Designing a nanobody against a Methanobrevibacter DUF5615 protein

The starting design is a nanobody (VHH) of 119 residues: QVQLQESGGGLVQAGGSLRLSCAASGSEFSFNVMGWYRQAPGKLRELVAAINIDGVINYADSVKGRFTISRDNAKNTVYLQMNSLKAEDTAVYYCNALGELSGRFLEYWGQGTQVTVSS

Its target is a DUF5615 domain-containing protein from Methanobrevibacter: MVVFNMEFICPVLGEGDERDFIAIGHAENFKIAVFTDLDMYHEGCKYLGVSGYEPIKVSDKLFKDLAKKDDEFTGIIVNIHNEKKIINKEELERL

The predicted pose of the binder on its target:
């Protein structure tokens, strides 16, 4: 059985090249907040008190590519409002 | 530098009550989210309760109706009133806070306070 892609719901603000994610941590060492489904996304955004973000479905490939291009990106935090599962750069590469 | 300090933990009989406090120091701003997580031996850390700056509250199902979270934004302090305590509430309770700075969220954890509920 071949490895399949994982998909996440990612809060995104803005469009195109100027899209912003919810970043956790300092500029030189940050993670991106993602969610496992739309219910978790809505609960998470409510938890954080943010508005204006759109839920965008992304695959783990986006974060694998980001890990290669950006030394300051250190991983993702899944469901920050409850389990807070961290998937670091090394773990992303093995997905 | 921001530091979170928990207090109010200890040993209590089942059915009893405890009140946890967590005060933040080294910050001149209110946090977007303050709350409590707990971890029992051999288990993953889990959310207990959180309250955001707008007063939106989240509780774990296991504590609803027994625990009450509140915050005092002027003191950068979050409280957890724990009533009707059960043996399964035994855990280390960690204060957690998220604050926004320069377009990012910064996350802080306390050192934890032990809560032990005797049968």
């Amino acid at each position: 059985m071949v490895v399949f892609n994982m998909e996440f719901i990612c809060p995104v603000l803005g469009e195109g090249d100027e899209r912003d994610f919810i970043a956790i941590g300092h500029a030189e060492n940050f993670k991106i907040a993602v969610f496992t489904d739309l219910d978790m996304y809505h609960e998470g955004c409510k938890y954080l008190g943010v508005s204006g973000y759109e839920p965008i479905k992304v695959s783990d490939k986006l974060f694998k590519d980001l890990a290669k291009k950006d030394d300051e990106f250190t991983g993702i935090i899944v469901n920050i409002h409850n389990e807070k599962k961290i998937i670091n750069k090394e773990e992303l590469e093995r997905l | 530098q921001v530091q979170l300090q928990e207090s109010g933990g200890g040993l209590v009989q089942a059915g009893g009550s405890l009140r946890l406090s967590c005060a933040a120091s080294g910050s001149e701003f209110s946090f977007n989210v303050m709350g409590w997580y707990r971890q029992a031996p051999g288990k993953l850390r889990e959310l207990v309760a959180a309250i955001n700056i707008d007063g939106v509250i989240n509780y774990a199902d296991s504590v609803k109706g027994r625990f009450t979270i509140s915050r005092d934004n002027a003191k950068n302090t979050v409280y957890l009133q724990m009533n009707s305590l059960k043996a399964e509430d035994t855990a280390v309770y960690y204060c957690n806070a998220l604050g926004e700075l320069s377009g990012r969220f910064l996350e802080y954890w306390g050192q934890g306070t032990q809560v032990t509920v005797s049968s």

Every structure and binding outcome here is a computed prediction, and none comes from an experiment. Residues are numbered sequentially along each chain, not by an antibody scheme, and all mutations are in the binder.

The nanobody starts out on three patches. CDR3 follows the target loop from I22 to A27, where binder F105 pairs its backbone with target A23 and G25 and sets its ring among target I22, I24, L48 and V50. Binder V33, A50, N52 and V56 meet the target helix around K46 and Y47. Binder Y37, L98, E107 and W109 face the target loop from I80 to K84. This design is the current lead as the rounds begin.

1. The mutations are G to A at position 103 and R to L at position 104. The glycine has no steady contact, while the arginine lies against target A23, H26 and A27. The variant ranks about level with the current lead and is not kept. L104 retains those partners and adds target I24, and A103 forms a backbone hydrogen bond to target A23. Binder E107 also joins this loop while L106 leaves it, so the gains and losses may cancel.

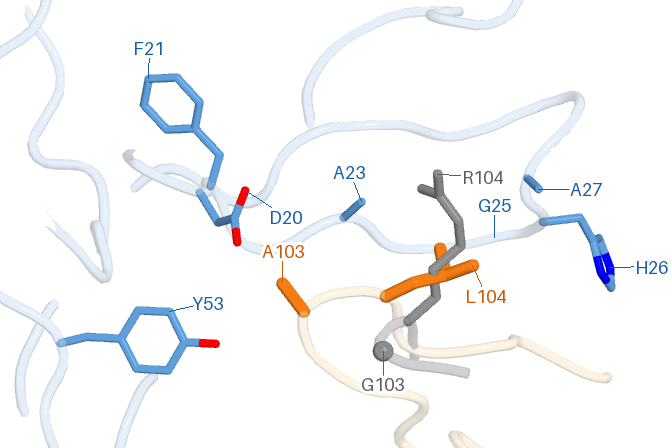
R to L at 104 and G to A at 103 near target A23, G25, H26 and A27, with old side chains gray, new ones orange and target residues blue. Only one of the repeated predictions is pictured each time, with dashes for its possible hydrogen bonds; only those that persist from model to model count as bonds in the text.

2. G to A at position 103 now comes with L to E at position 106, whose leucine rests on target G25 and H26. The result is a predicted loss. E106 reaches only H26, A103 has no steady partner, and binder L98 and W109 lose their packing. A charged group may cover this loop less well than leucine, though the pair does not isolate that effect.

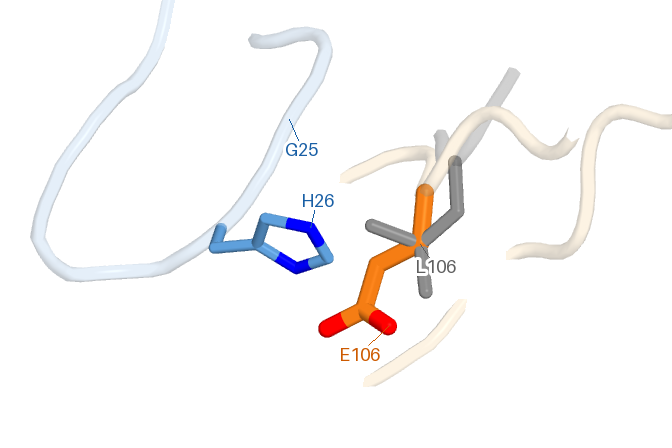
L to E at 106 beside target G25 and H26.

3. F to S at position 29, in CDR1, accompanies G to A at position 103. Neither old residue touches the target consistently. The ranking is essentially unchanged, and the current lead stays. The new residues find no partners either.

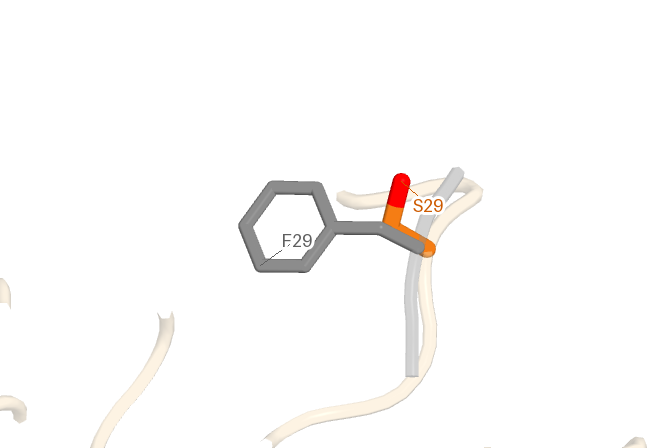
F to S at 29, with no target residue near enough to show.

4. G to A at position 103 is tried alone, adding a methyl group where there is no steady contact. It ranks lower. The alanine also stays clear of the target, so contacts offer no explanation. Glycine may allow a backbone shape that suits this CDR3, with the companion mutations of rounds 1 and 3 offsetting its removal.

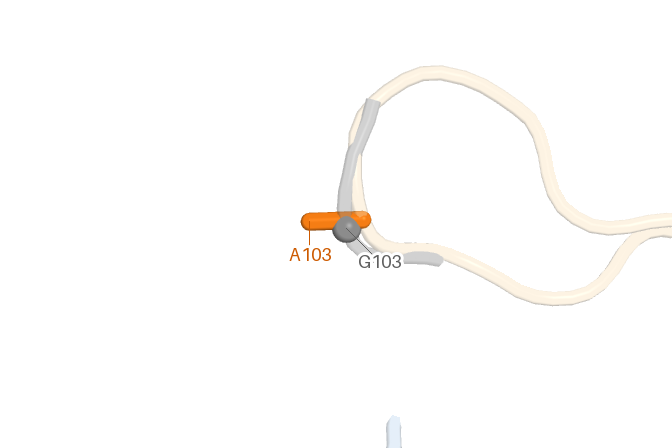
G to A at 103, with no target residue close enough to draw.

5. L to Y at position 98 replaces a CDR3 leucine that touches target I80. The prediction holds level, and the mutation is dropped. The tyrosine reaches target Y47, L48 and I80 and hydrogen bonds to target K84, as binder N96 now does too. Extra contacts do not necessarily bring a predicted gain.

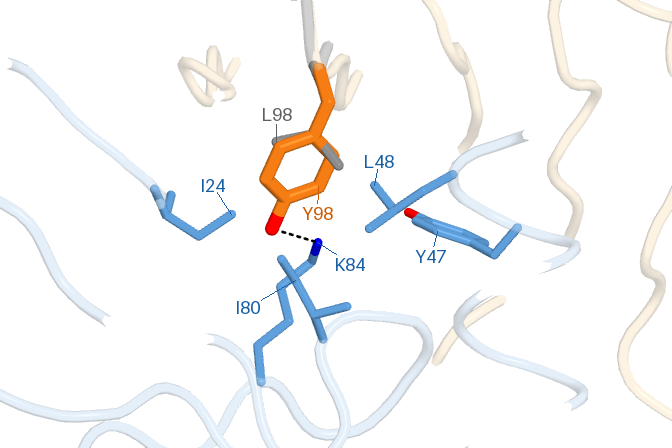
L to Y at 98 among target Y47, L48, I80 and K84.

6. F to S at position 29 is paired with G to L at position 99, in CDR3. Neither site has a regular target partner. The variant ranks higher and becomes the current lead. Both new residues remain without steady contacts, but binder N96 gains a hydrogen bond to target K84. The effect seems indirect, perhaps through leucine restricting CDR3, although position 99 is not tested alone.

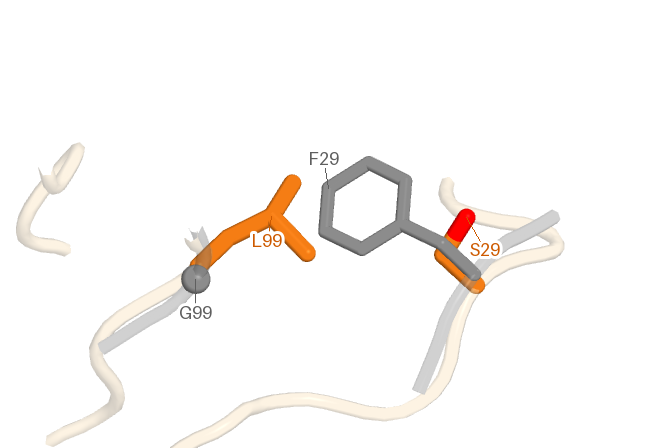
F to S at 29 and G to L at 99, with no target residue in drawing range.

7. This round makes R to E at position 104 and E to H at position 107. The arginine covers target A23, H26 and A27, and the glutamate forms a salt bridge with target K84. A large predicted loss follows. The binder can no longer be placed reliably, so its new contacts are unknown. Reversing one charge while removing a salt bridge partner plausibly unsettles two patches at once.

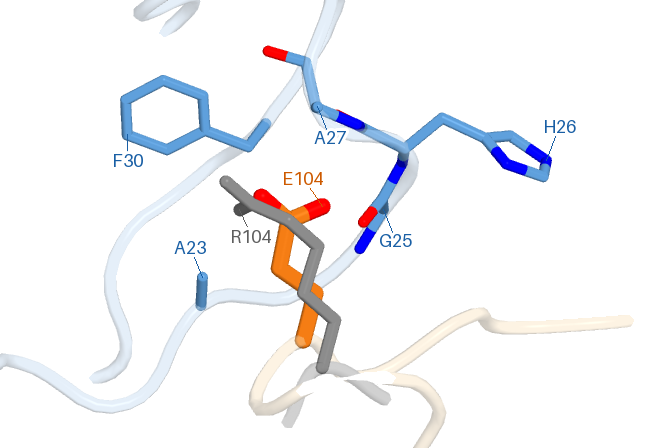
R to E at 104, overlaid on the earlier design's pose, near target A23, H26 and A27.

8. N to L at position 58 comes with N to T at position 96. In the current lead, N58 of CDR2 touches target Y47 and N96 hydrogen bonds to target K84. The pair ranks far lower. L58 still meets Y47, but T96 has no steady contact, and binder Y37 loses its hydrogen bond to Y47. Threonine may be too short to reach the lysine, though either mutation could contribute.

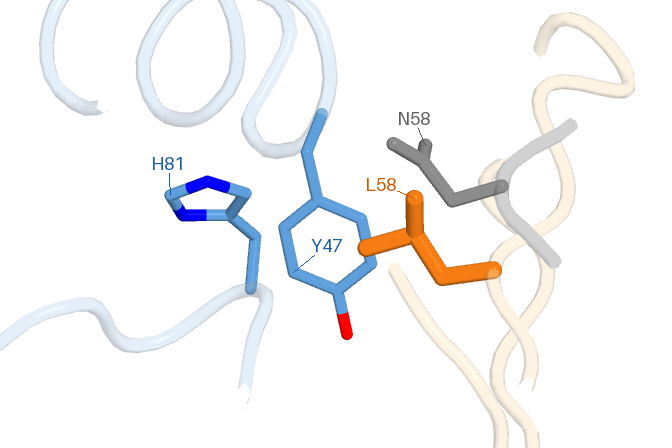
N to L at 58 beside target Y47 and H81.

9. The mutations are N to K at position 52 and L to V at position 98. N52, in CDR2, hydrogen bonds to the backbone of target K46 and Y47, while L98 only grazes target Y47, L48 and I80. The predicted loss is large, and no dependable binding arrangement emerges. A long, positive lysine is probably a poor substitute for a compact amide beside target K46, but the valine may share the blame.

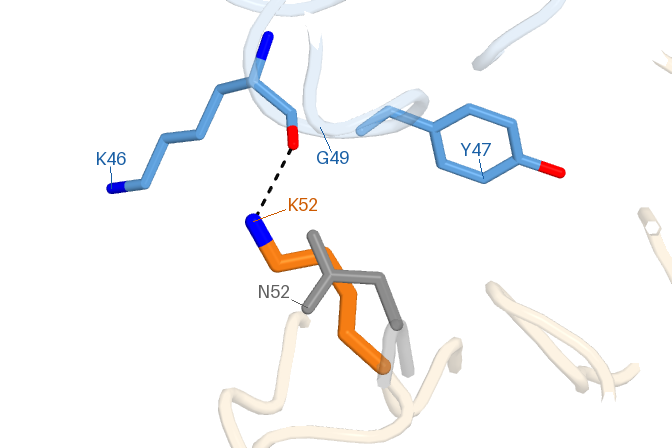
N to K at 52 near target K46, Y47 and G49.

10. V to I at position 56 enlarges a CDR2 residue resting on target K46, and R to S at position 104 shortens the one spanning target A23, H26 and A27. This design ranks lower. I56 keeps its partner, S104 merely brushes A23, and binder Y37 comes off target N82. Reduced coverage of the loop is a likely cost.

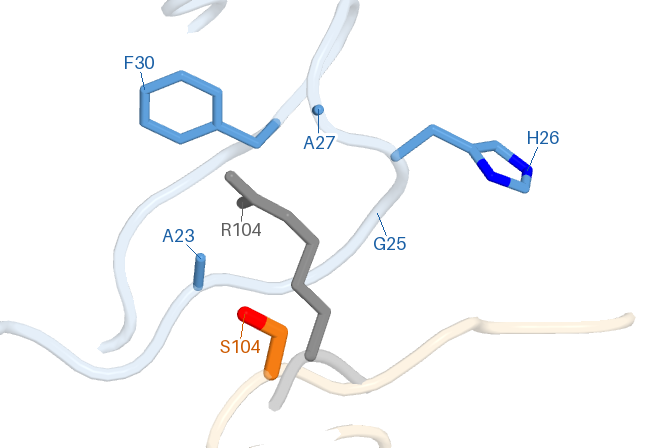
R to S at 104 near target A23, H26 and A27.

11. V to L at position 33, in CDR1, and N to I at position 58 alter two residues that touch target Y47. Together they give a large predicted loss. Both still touch it, and contacts appear with target H81 and F30, but binder N52 loses its hydrogen bond to the Y47 backbone and N96 its bond to target K84. The new shapes may push the binder out of position for these bonds.

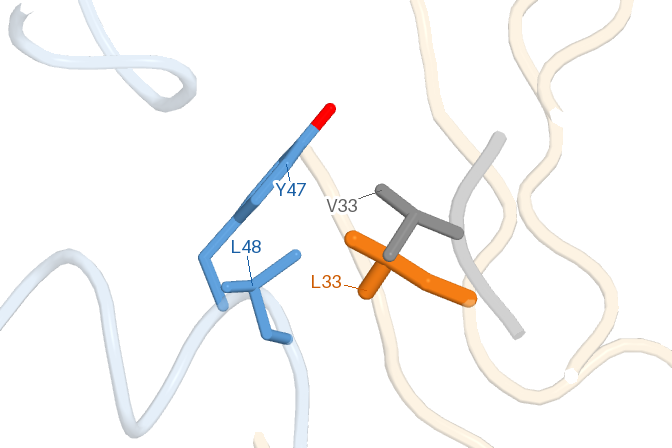
V to L at 33 beside target Y47 and L48.

12. G to A at position 103 returns, now alongside S29 and L99, with the glycine still lacking a steady partner. The variant ranks below the current lead. Alanine adds no contact, so, as in round 4, a backbone effect is plausible but unproven.

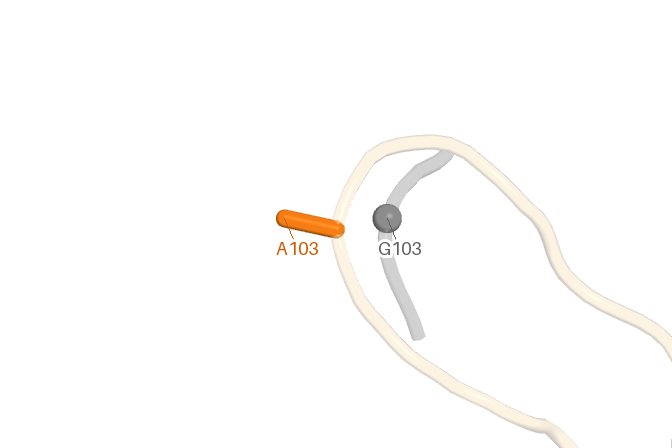
G to A at 103, with no target residue near enough to appear.

13. V to I at position 56, against target K46, is combined with E to D at position 107, the salt bridge partner of target K84. The design ranks far lower. Both interactions survive, and only the contact between binder L47 and target N82 disappears. The contacts do not account for so large a drop from two conservative mutations.

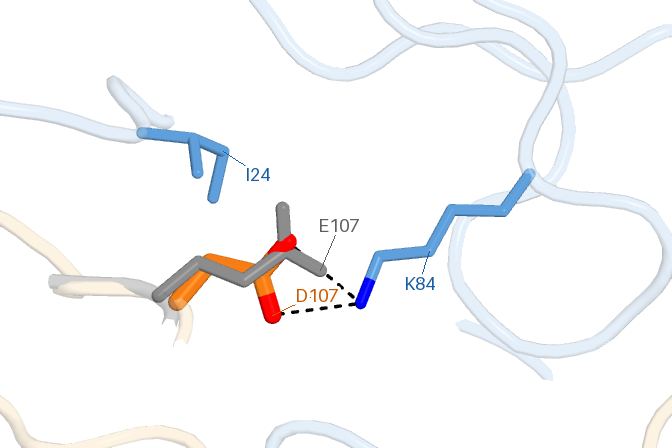
E to D at 107 beside target I24 and K84.

14. N to K at position 58 and R to N at position 104 replace, respectively, a neighbor of target Y47 and the side chain lying along target A23, H26 and A27. The outcome is a predicted loss. K58 shifts to target H81, N104 keeps only A23, and binder Y37 and L47 part from target N82. As in round 10, a shorter residue at 104 may leave too much loop uncovered.

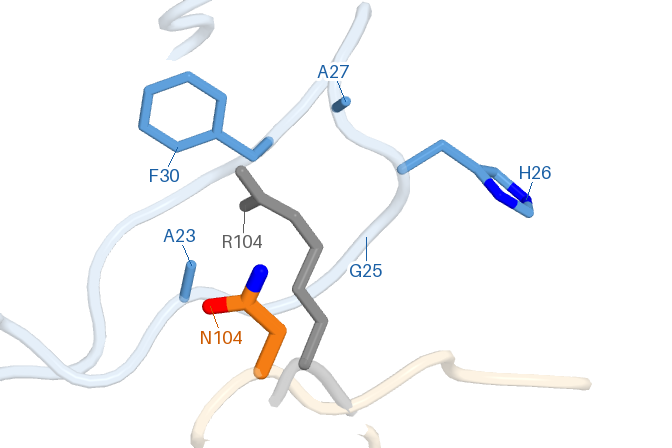
R to N at 104 near target A23, H26 and A27.

15. V to W at position 56 puts a large ring where valine touches only target K46. This brings a predicted gain, and the variant becomes the current lead. W56 lies against both K46 and Y47, while binder Y37 trades its hydrogen bond to Y47 for one to the backbone of target N82. The broad indole probably suits the lysine's hydrocarbon stem and the adjacent tyrosine, which isoleucine here does not reach.

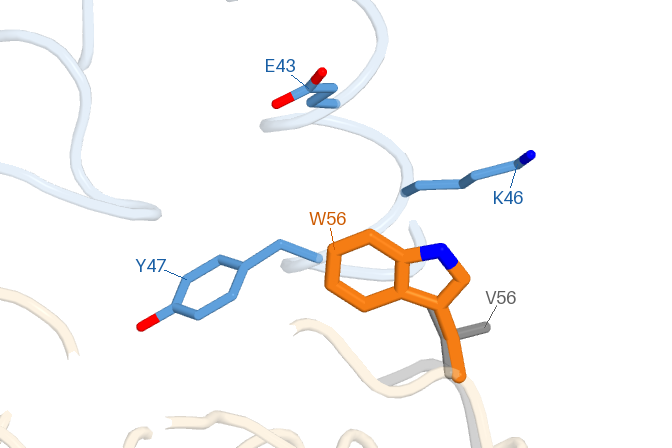
V to W at 56 beside target E43, K46 and Y47.

16. N to T at position 96 is joined by L to V at position 98. N96 hydrogen bonds to target K84, and L98 sits at the edge of contact with target Y47, L48, I80 and K84. The variant ranks far lower. T96 loses the bond, and V98 skims only Y47 and L48. Both side chains seem too short for the I80 to K84 loop, although neither is tested alone.

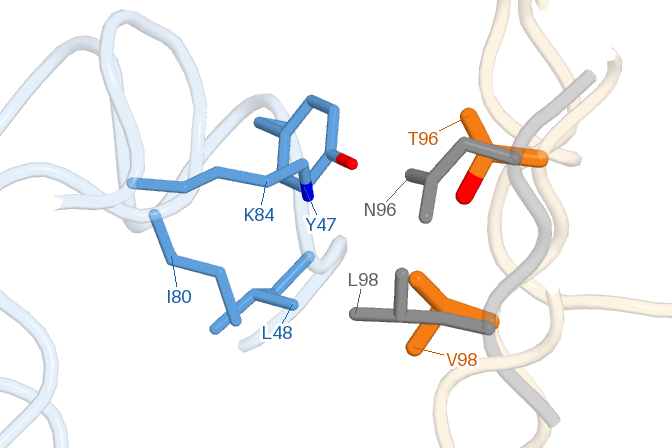
L to V at 98 and N to T at 96 near target Y47, L48, I80 and K84.

17. The mutations are F to W at position 105 and L to F at position 106. F105 sits among target I22, I24, L48 and V50, and L106 covers target G25 and H26. The pair ranks higher and is carried into the current lead. Both residues keep their partners, the backbone bonds to target A23 and G25 persist, and binder L98 settles against target I80. Larger aromatic groups probably fill the same sites more completely, but the credit cannot be divided.

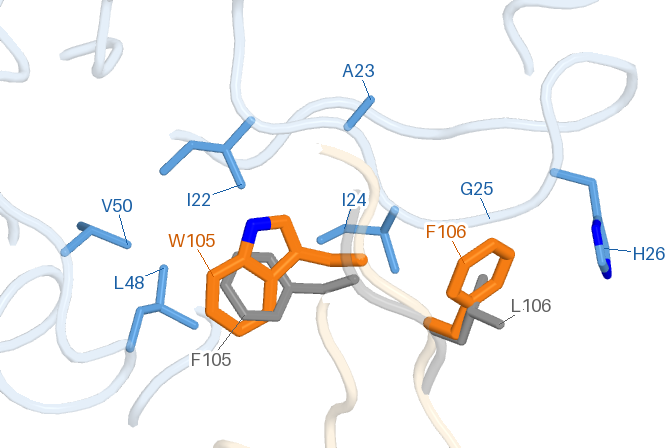
F to W at 105 and L to F at 106 among target I22, I24, G25, H26, L48 and V50.

18. R to L at position 104 is tried alone, with the arginine now resting on target G25 and A27. A predicted loss results. The leucine makes only glancing contact with target A23. It covers much more of the loop in round 1, so its fit probably depends on the neighboring CDR3 residues.

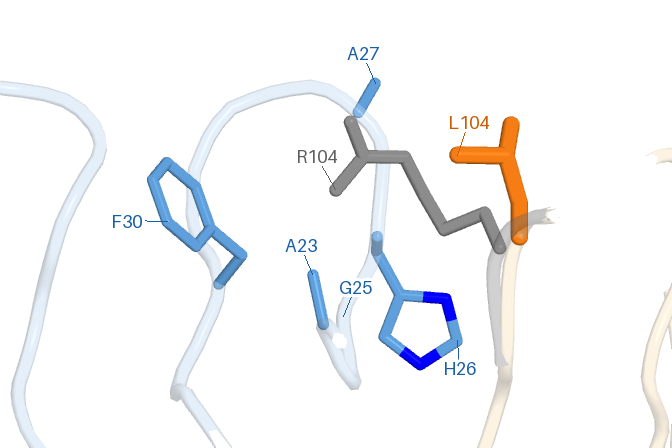
R to L at 104 near target A23, G25 and A27.

The best design is that of round 17, which ranks far higher than the start and has a confidently predicted interface. It carries F to S at 29, V to W at 56, G to L at 99, F to W at 105 and L to F at 106.

Its sequence is: QVQLQESGGGLVQAGGSLRLSCAASGSESSFNVMGWYRQAPGKLRELVAAINIDGWINYADSVKGRFTISRDNAKNTVYLQMNSLKAEDTAVYYCNALLELSGRWFEYWGQGTQVTVSS

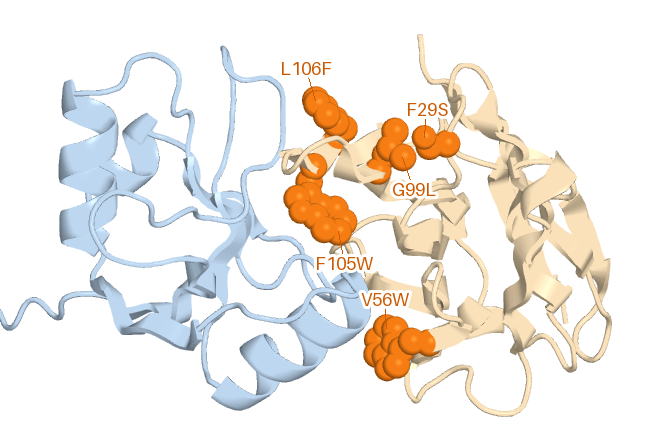
The final complex, with the target pale blue, the binder pale orange and side chains that differ from the start as orange spheres.

Against this target, the predictions favor broad aromatic side chains supported by well-placed polar ones. Along the target's I22 to A27 loop, they favor W105 in the hydrophobic site together with F106, with backbone pairing intact, a long arginine at 104 and glycine at 103. At the helix bearing target K46 and Y47, they favor tryptophan at 56, with compact V33, A50 and N58 retained and N52 bonding to the backbone. Around target I80 to K84, the preferred binder keeps Y37, L98 and W109 for packing, N96 for a hydrogen bond and E107 for a salt bridge. S29 and L99 help as a pair without steady contacts of their own.

The predictions disfavor alanine alone at 103 and, in most settings, a shorter residue at 104. They also disfavor the tested combinations that put glutamate at 104 or 106 or replace V33, N52, N58, N96 or E107, and those with valine at 98. That evidence comes from paired mutations, so it marks positions to treat cautiously without assigning a cost to each.